# Designing a minibinder for a SiaC family protein

The target is a bacterial SiaC family regulatory phosphoprotein domain-containing protein.

Target sequence: MDNLIIEATRSSPAIQFDADRHYLSICGESYPENAAAFYAPVFAWLKAFLAGLNDPATAVQVNLEIRYLNSSSTKVMLNFLDLLEQAAQDGKQIRVHWFYDPDNEAVLECGQDFSEELQALTFKLVEKG

Starting binder: RRYRFRRELDGFGEFDLIAQFEIDEEGNRHVFIDAIKDGKIYHAFLLVDRDGRKIQAERFMIPPDLRDAIAEAFESHPDMRAAAAERFAELEAL

Predicted starting complex, target first:
Amino acid sequence: MDNLIIEATRSSPAIQFDADRHYLSICGESYPENAAAFYAPVFAWLKAFLAGLNDPATAVQVNLEIRYLNSSSTKVMLNFLDLLEQAAQDGKQIRVHWFYDPDNEAVLECGQDFSEELQALTFKLVEKG
Amino acid sequence: RRYRFRRELDGFGEFDLIAQFEIDEEGNRHVFIDAIKDGKIYHAFLLVDRDGRKIQAERFMIPPDLRDAIAEAFESHPDMRAAAAERFAELEAL
């Protein structure tokens, strides 16, 4: 399947999803005017990628380096992680790294709150720097 | 499109509120509110009916009493209700 590459803007993150490398990256700030529209291709890609992930030995790395989330993007991220959590419950090997700047307590707290919603998914808070 | 209003929330003080309105793939109407006071931002996720009344509010990352106060502030704000109705109509035409 093709990779998903979306360039960052002032209000939306860079998306770099690489199917062959099993590497998914979201980086930047997220407060798009229409979060549903911006993230629709992200969810479509993820669902297809997970459905095609047939080798149980294959590990997927997901790197989330998001410096700011507004309310609509926070809801999107919750839904995004829920899809990964369900895939992990189905036995897929998925590791999520949530990157935070130690000077950005809001992002650390956000990652901690997301972690509390997850059970099967490997979710690690990673201090930058 | 973002819509700003300011309200005294009973028991919590005065907040700057920033609303966004979205319709998901299933046709559900979402009101997303950033509630800002003293440099701290709270996120409220409201599901509303066609009249703009709250059907459901998420519990994630927000004290329940503050979330309910934000929902009441939106529901009782005629200009925000009108803006939401106009925006949802625009989104449905797309």
């Amino acid at each position: 399947m093709d990779n998903l590459i979306i360039e960052a803007t002032r209000s939306s993150p860079a998306i770099q999803f690489d199917a062959d490398r099993h590497y998914l990256s979201i980086c930047g700030e997220s407060y798009p005017e229409n979060a549903a529209a911006f993230y629709a291709p992200v969810f479509a890609w993820l669902k297809a990628f997970l459905a095609g992930l047939n080798d149980p030995a294959t590990a997927v790395q997901v790197n989330l380096e998001i410096r700011y989330l507004n309310s609509s993007s926070t809801k999107v991220m919750l839904n995004f992680l829920d899809l990964l959590e369900q895939a992990a419950q189905d036995g897929k090997q998925i590791r999520v790294h949530w990157f935070y700047d130690p000077d950005n307590e809001a992002v650390l707290e956000c990652g901690q709150d997301f972690s509390e919603e997850l059970q099967a998914l490997t979710f690690k808070l990673v201090e930058k720097g | 499109r973002r819509y700003r209003f300011r309200r005294e929330l009973d028991g919590f003080g005065e907040f700057d509120l920033i609303a966004q309105f979205e319709i998901d793939e299933e046709g559900n109407r979402h009101v997303f509110i950033d509630a800002i006071k003293d440099g701290k931002i709270y996120h409220a996720f409201l599901l509303v009916d066609r009249d703009g009344r709250k059907i459901q509010a998420e519990r994630f990352m927000i004290p329940p009493d503050l979330r309910d106060a934000i929902a009441e502030a939106f529901e009782s704000h005629p200009d925000m209700r009108a803006a939401a109705a106009e925006r949802f109509a625009e989104l449905e035409a797309l």

All structures and outcomes here are computed rather than measured, and real binding may differ.

## The binder's strands and first helix

Is the Glu22Tyr variant predicted to bind more strongly or more weakly than the starting binder? More weakly. In the binder's second strand, Glu22 touches target Asn34 and Ala35 and hydrogen-bonds to the backbone of Ala35 and Ala36. Tyrosine yields no reliable complex, perhaps because its ring is too bulky here.

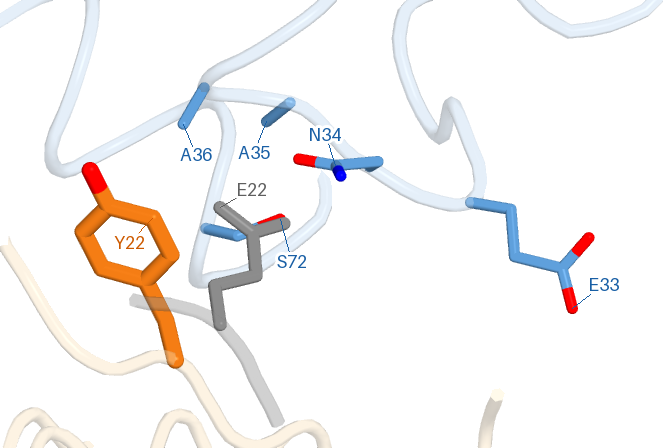
Glu22Tyr near target Asn34, Ala35 and Ala36, with the old side chain gray, the new one orange and target residues blue. Each close-up shows one of several predicted models, with close polar atoms joined by dashes; the discussion ignores those that don't recur across predictions.

Is modelled binding impaired by His43Tyr? Yes, it is impaired. His43, in the binder's fourth strand, nestles against target Asn70 and Ser71 and hydrogen-bonds to Leu69 and Ser71. The variant cannot be placed with confidence, suggesting that a larger ring fits this polar spot poorly.

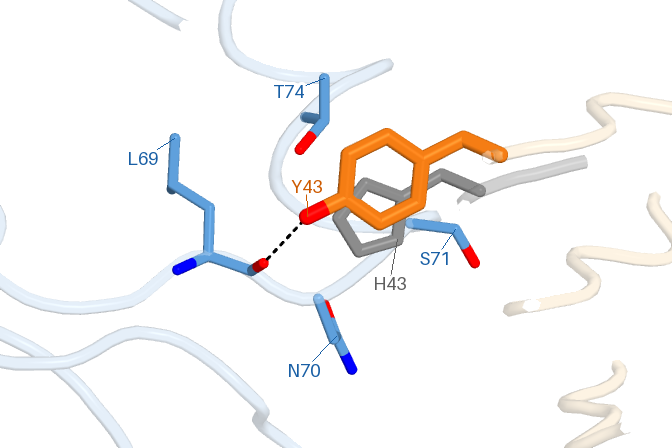
His43Tyr beside target Leu69, Asn70 and Ser71.

If the binder carried Glu22Phe, would its predicted binding get stronger? No, it would weaken instead. Glutamate's contacts with target Asn34 through Ala36 again give way to an uncertain pose. Since phenylalanine lacks tyrosine's hydroxyl, their shared ring is the likelier obstacle.

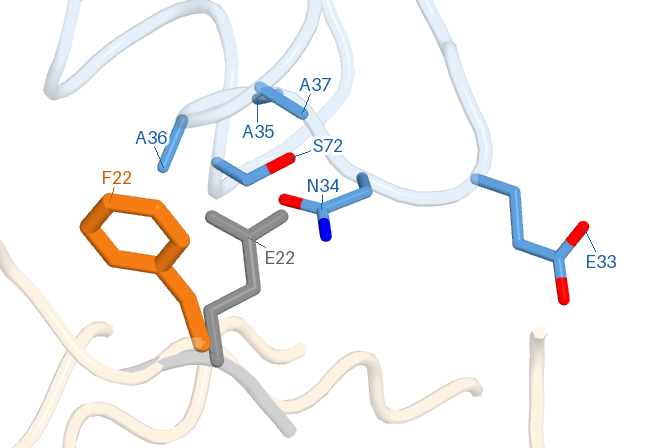
Glu22Phe laid onto the earlier design's pose, near target Asn34, Ala35 and Ala36.

Is the Phe32Tyr variant expected to be a stronger or weaker binder? Stronger. Either ring, projecting from the binder's third strand, rests against target Ser71, Ser72 and Lys75, and binder Gln20 now gains a hydrogen bond to Ser72. A ring with a polar tip may suit this serine-rich helix. The variant becomes the parent sequence, on which further changes build.

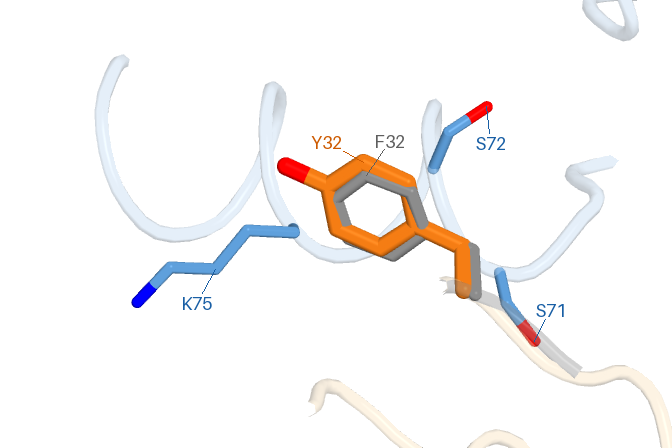
Phe32Tyr against target Ser71, Ser72 and Lys75.

Does Glu75Gln impair computed binding? No, it is preserved. This position in the binder's first helix makes no lasting target contact, with or without its charge. The parent sequence keeps glutamate.

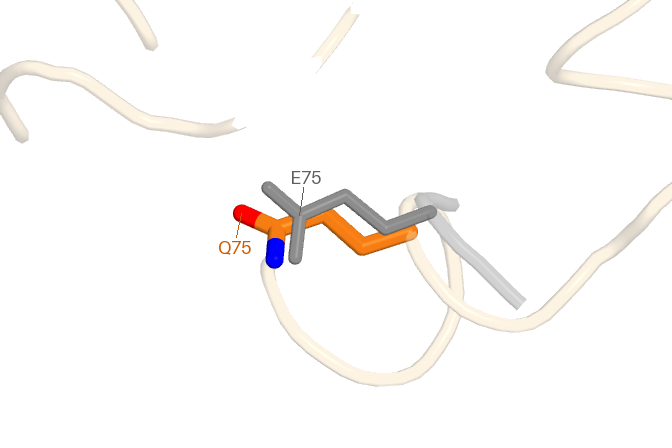
Glu75Gln, with no target residue close enough to draw.

## The fourth strand and the loop beyond it

With Lys40Arg and Phe45Glu together, would predicted binding get stronger? No, it would weaken greatly. Both lie in the binder's fourth strand, where Lys40 only grazes target Glu109 but Phe45 covers Ser71, Thr74, Lys75 and Leu78. No dependable pose emerges. Replacing that hydrophobic ring with a charge is the likelier cause, though neither change is tested alone.

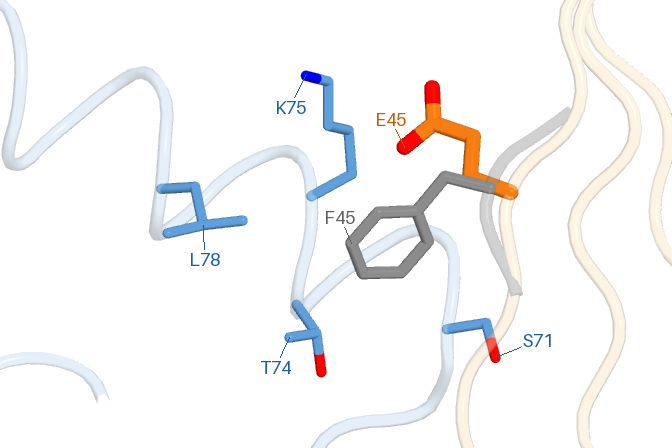
Phe45Glu laid onto the earlier design's pose, by target Ser71, Thr74, Lys75 and Leu78.

Is the Glu58Lys variant modelled as stronger or weaker than the parent sequence? Weaker. Glu58, in a binder loop, forms a salt bridge with target Lys75. Lysine still touches that residue, but the like charges probably repel. Binder Glu22 also loses its packing against target Ala35.

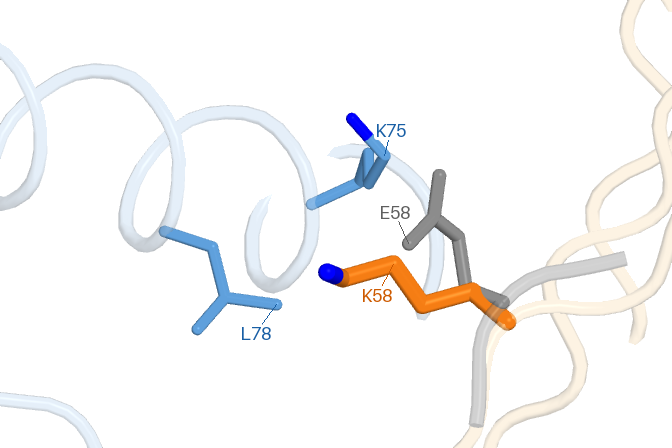
Glu58Lys near target Lys75 and Leu78.

Is predicted binding impaired by His43Gln with Met61Lys? Not at all; it is enhanced. Binder His43 touches target Asn70, Ser71 and Thr74 and hydrogen-bonds to Ser71, whereas glutamine leans on Ser71 and bonds to Thr74 and the Leu69 backbone. In the binder's loop, Met61 touches target Cys110 and Asp113, and lysine keeps only Asp113.

Elsewhere, binder Asp34 gains packing against target Ser71, while binder Glu22 and Phe45 lose touch with target Asn34 and Leu78, respectively. This comparison cannot divide the credit, and both changes enter the parent sequence.

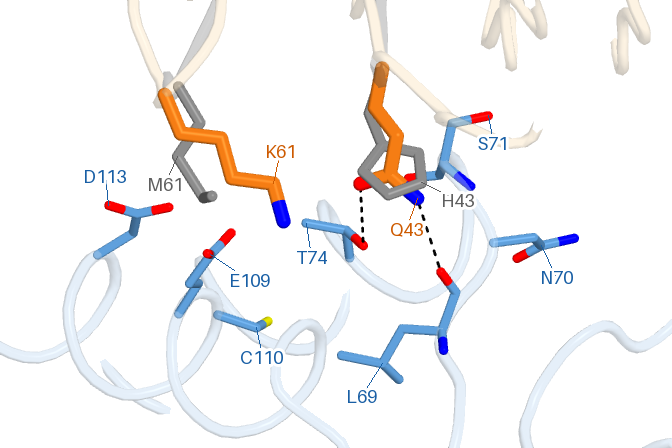
His43Gln and Met61Lys with target Leu69, Ser71, Thr74, Cys110 and Asp113.

If the binder carried the reversal Lys61Met, would its computed binding get stronger? No, it would weaken, even though methionine regains target Cys110 alongside Asp113. This isolates a benefit from lysine, plausibly its positive charge near Asp113, although no salt bridge is seen. Lys61 stays.

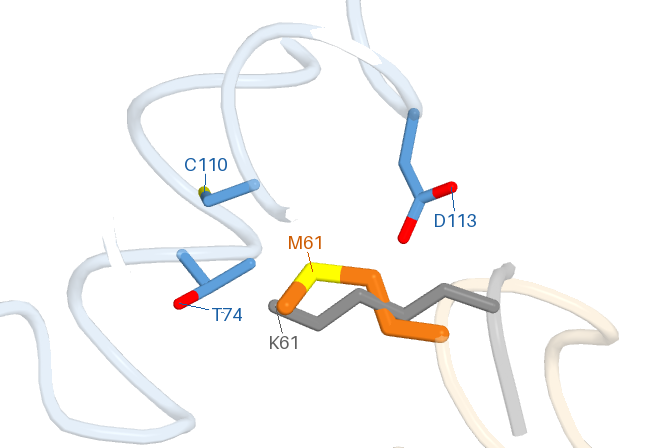
Lys61Met beside target Cys110 and Asp113.

## The edges of the interface

Is the Arg2Phe variant predicted to be a stronger or weaker binder? Stronger. Arg2, in the binder's N-terminal loop, makes a salt bridge with target Glu33 and a hydrogen bond to the Tyr31 backbone. Phenylalanine lies against both residues instead, and covering them may be worth more than polar bonds that compete with water. Phe2 joins the parent sequence.

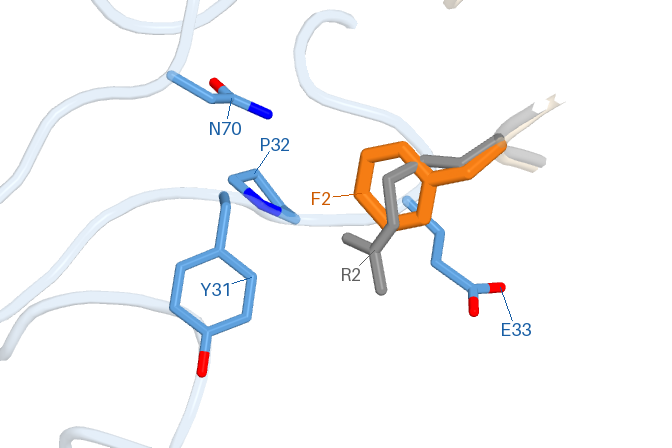
Arg2Phe against target Tyr31 and Glu33.

Is modelled binding impaired by Glu22Trp with Phe60Tyr? Yes, it is impaired. Tryptophan touches target Ala36 but lacks glutamate's backbone hydrogen bonds. The binder's loop residue Phe60 contacts target Thr74, Leu78, Asp113, Phe114 and Glu117, while tyrosine here holds no stable contact, and binder Phe45 regains Leu78. The result fits the trouble with rings at position 22, but either change could contribute.

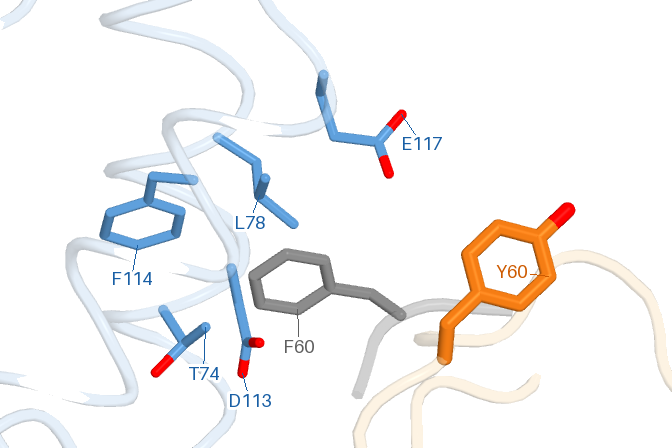
Phe60Tyr near target Thr74, Leu78, Asp113, Phe114 and Glu117.

## The third strand and second helix

Would Tyr32His make predicted binding stronger? No, it would weaken it. Histidine keeps tyrosine's contacts with target Ser71, Ser72 and Lys75 and adds a hydrogen bond to Ser72, while binder Glu22 loses its bonds to target Ala35 and Ala36. The smaller ring may fill the space less well, though the contacts do not settle this.

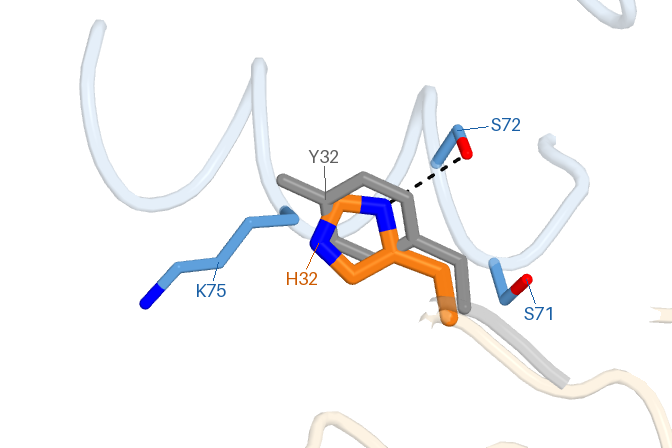
Tyr32His against target Ser71, Ser72 and Lys75.

Is the Glu86Ala variant expected to be stronger or weaker than the parent sequence? Neither; it is about on par. In the binder's second helix, neither side chain steadily engages the target, which probably explains the indifference. The change is not kept.

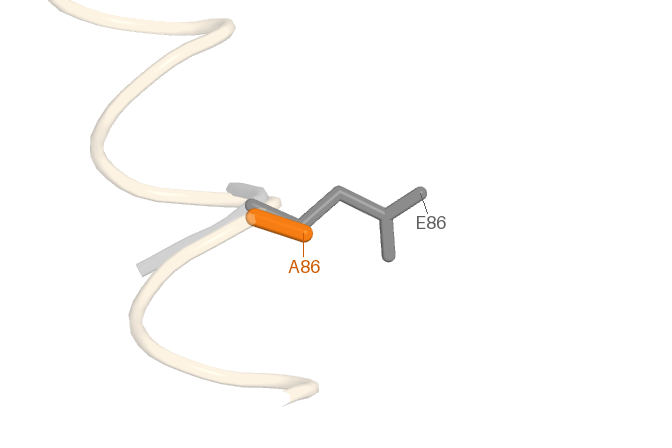
Glu86Ala, with no target residue near enough to show.

Do Tyr32Val and Ala44Asp together impair computed binding? Yes, severely. Binder Tyr32 spans target Ser71, Ser72 and Lys75, and Ala44, in the fourth strand, merely brushes Ser71. The variant has no trustworthy pose. Valine may leave a gap and aspartate may unsettle the strand, but their effects cannot be separated.

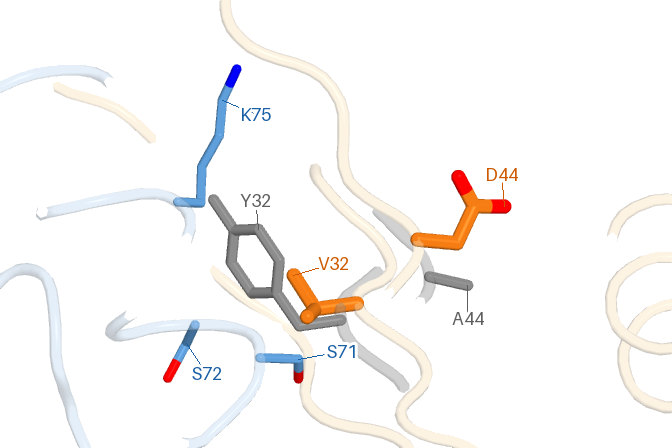
Tyr32Val and Ala44Asp laid onto the earlier design's pose, near target Ser71, Ser72 and Lys75.

## Facing the target's helices

If the binder carried Tyr32Phe and Phe60Tyr, would its predicted binding get stronger? No, it would stay about the same. Phe32 meets the same target residues as tyrosine, and Tyr60 this time retains Thr74, Leu78, Phe114 and Glu117, losing only Asp113. Target Lys75 gains packing from binder Glu58 and loses it from Phe45.

Tyr60 is therefore tolerated in this setting, which points toward Trp22 as the trouble in the earlier pairing. The parent sequence stands.

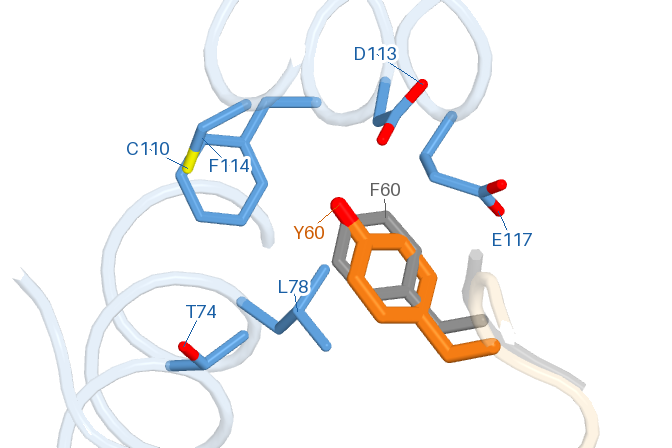
Phe60Tyr by target Thr74, Leu78, Phe114 and Glu117.

Is the variant with Phe60Arg and Lys61Ile modelled as a stronger or weaker binder? Much weaker. Arginine touches target Leu78 and forms a salt bridge with Glu117, but gives up the ring's contacts with Thr74, Asp113 and Phe114. Isoleucine touches Asp113, as lysine does, and adds Phe114. Losing the ring and losing the charge at position 61 may both matter.

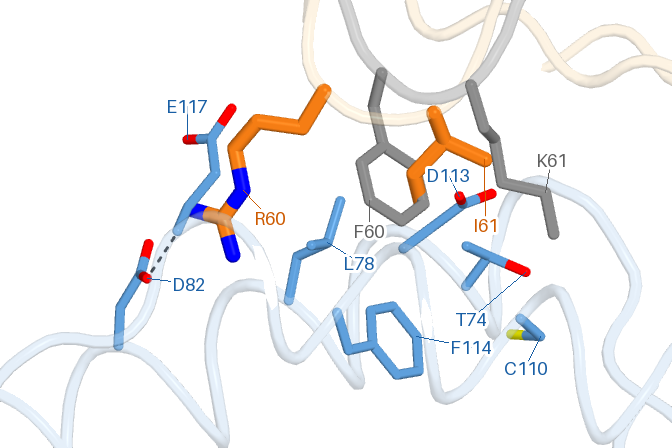
Phe60Arg and Lys61Ile with target Leu78, Asp113, Phe114 and Glu117.

Is predicted binding impaired by Glu22Asn? No, it is preserved. Asparagine only skims target Ala36, without glutamate's hydrogen bonds to the Ala35 and Ala36 backbone. Those bonds thus seem dispensable, making bulk the better explanation for the aromatic variants here. Glu22 remains in the parent sequence.

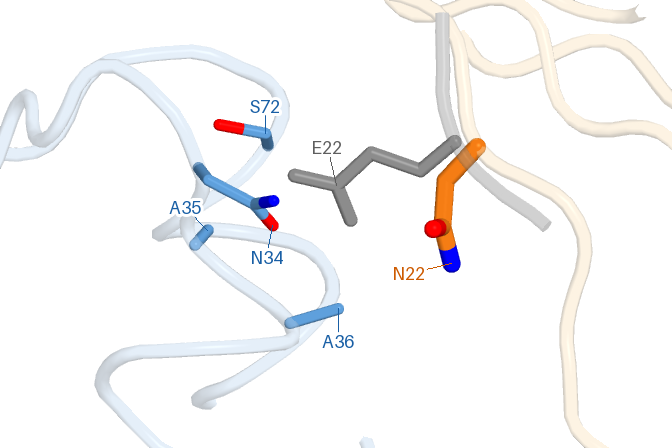
Glu22Asn near target Ala35 and Ala36.

With Glu58Ile and Arg87Glu, would computed binding get stronger? No, it would stay about the same. Isoleucine replaces the salt bridge to target Lys75 with simple packing, and position 87, in the binder's second helix, loses its faint contact with target Asn34. Binder Glu22 also loses its hydrogen bonds to the target backbone. Unless the changes offset each other, avoiding a positive charge at position 58 matters more than the salt bridge. Neither is kept.

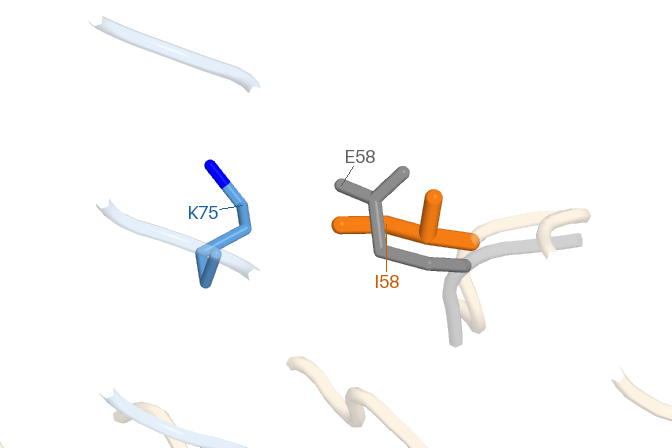
Glu58Ile beside target Lys75.

## What this target wants from a binder

The best design overall carries Arg2Phe, Phe32Tyr, His43Gln and Met61Lys. It is predicted to bind far better than the starting binder, with a confidently modelled interface.

Final binder: RFYRFRRELDGFGEFDLIAQFEIDEEGNRHVYIDAIKDGKIYQAFLLVDRDGRKIQAERFKIPPDLRDAIAEAFESHPDMRAAAAERFAELEAL

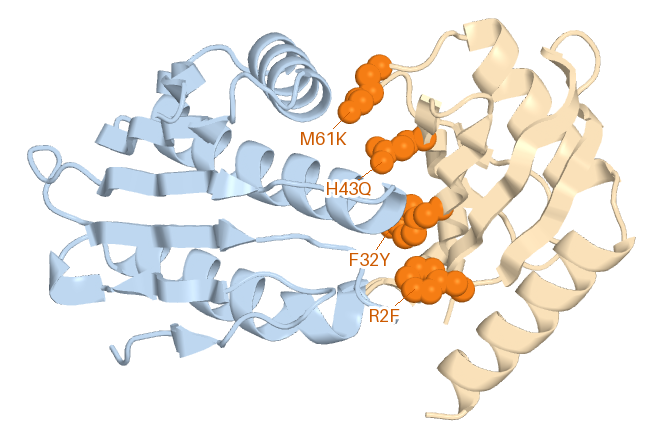
The whole final complex, with the target pale blue, the binder pale orange and side chains that differ from the start as orange spheres.

The predictions favor aromatic rings over the target's helices: binder Tyr32 against Ser71, Ser72 and Lys75, Phe45 across Ser71, Thr74 and Lys75, and Phe60 at Leu78 and Phe114. The case for Phe45 and Phe60 rests on contacts and paired changes. Another ring, binder Phe2, is preferred to arginine against target Tyr31 and Glu33.

Polar residues complete the modelled interface. Binder Gln43 hydrogen-bonds to target Leu69 and Thr74, and Lys61 is favored over methionine beside Asp113. Binder Arg1, Gln20, Ile33 and Asp34, never varied, supply hydrogen bonds around target Glu33 and Ser71, with Arg1 and Ile33 using their backbones.

On the binder, the predictions argue against bulky rings at position 22, tyrosine at 43, lysine at 58 and histidine at 32. With less certainty, they also disfavor valine at 32, aspartate at 44 and charged replacements for Phe45 or Phe60.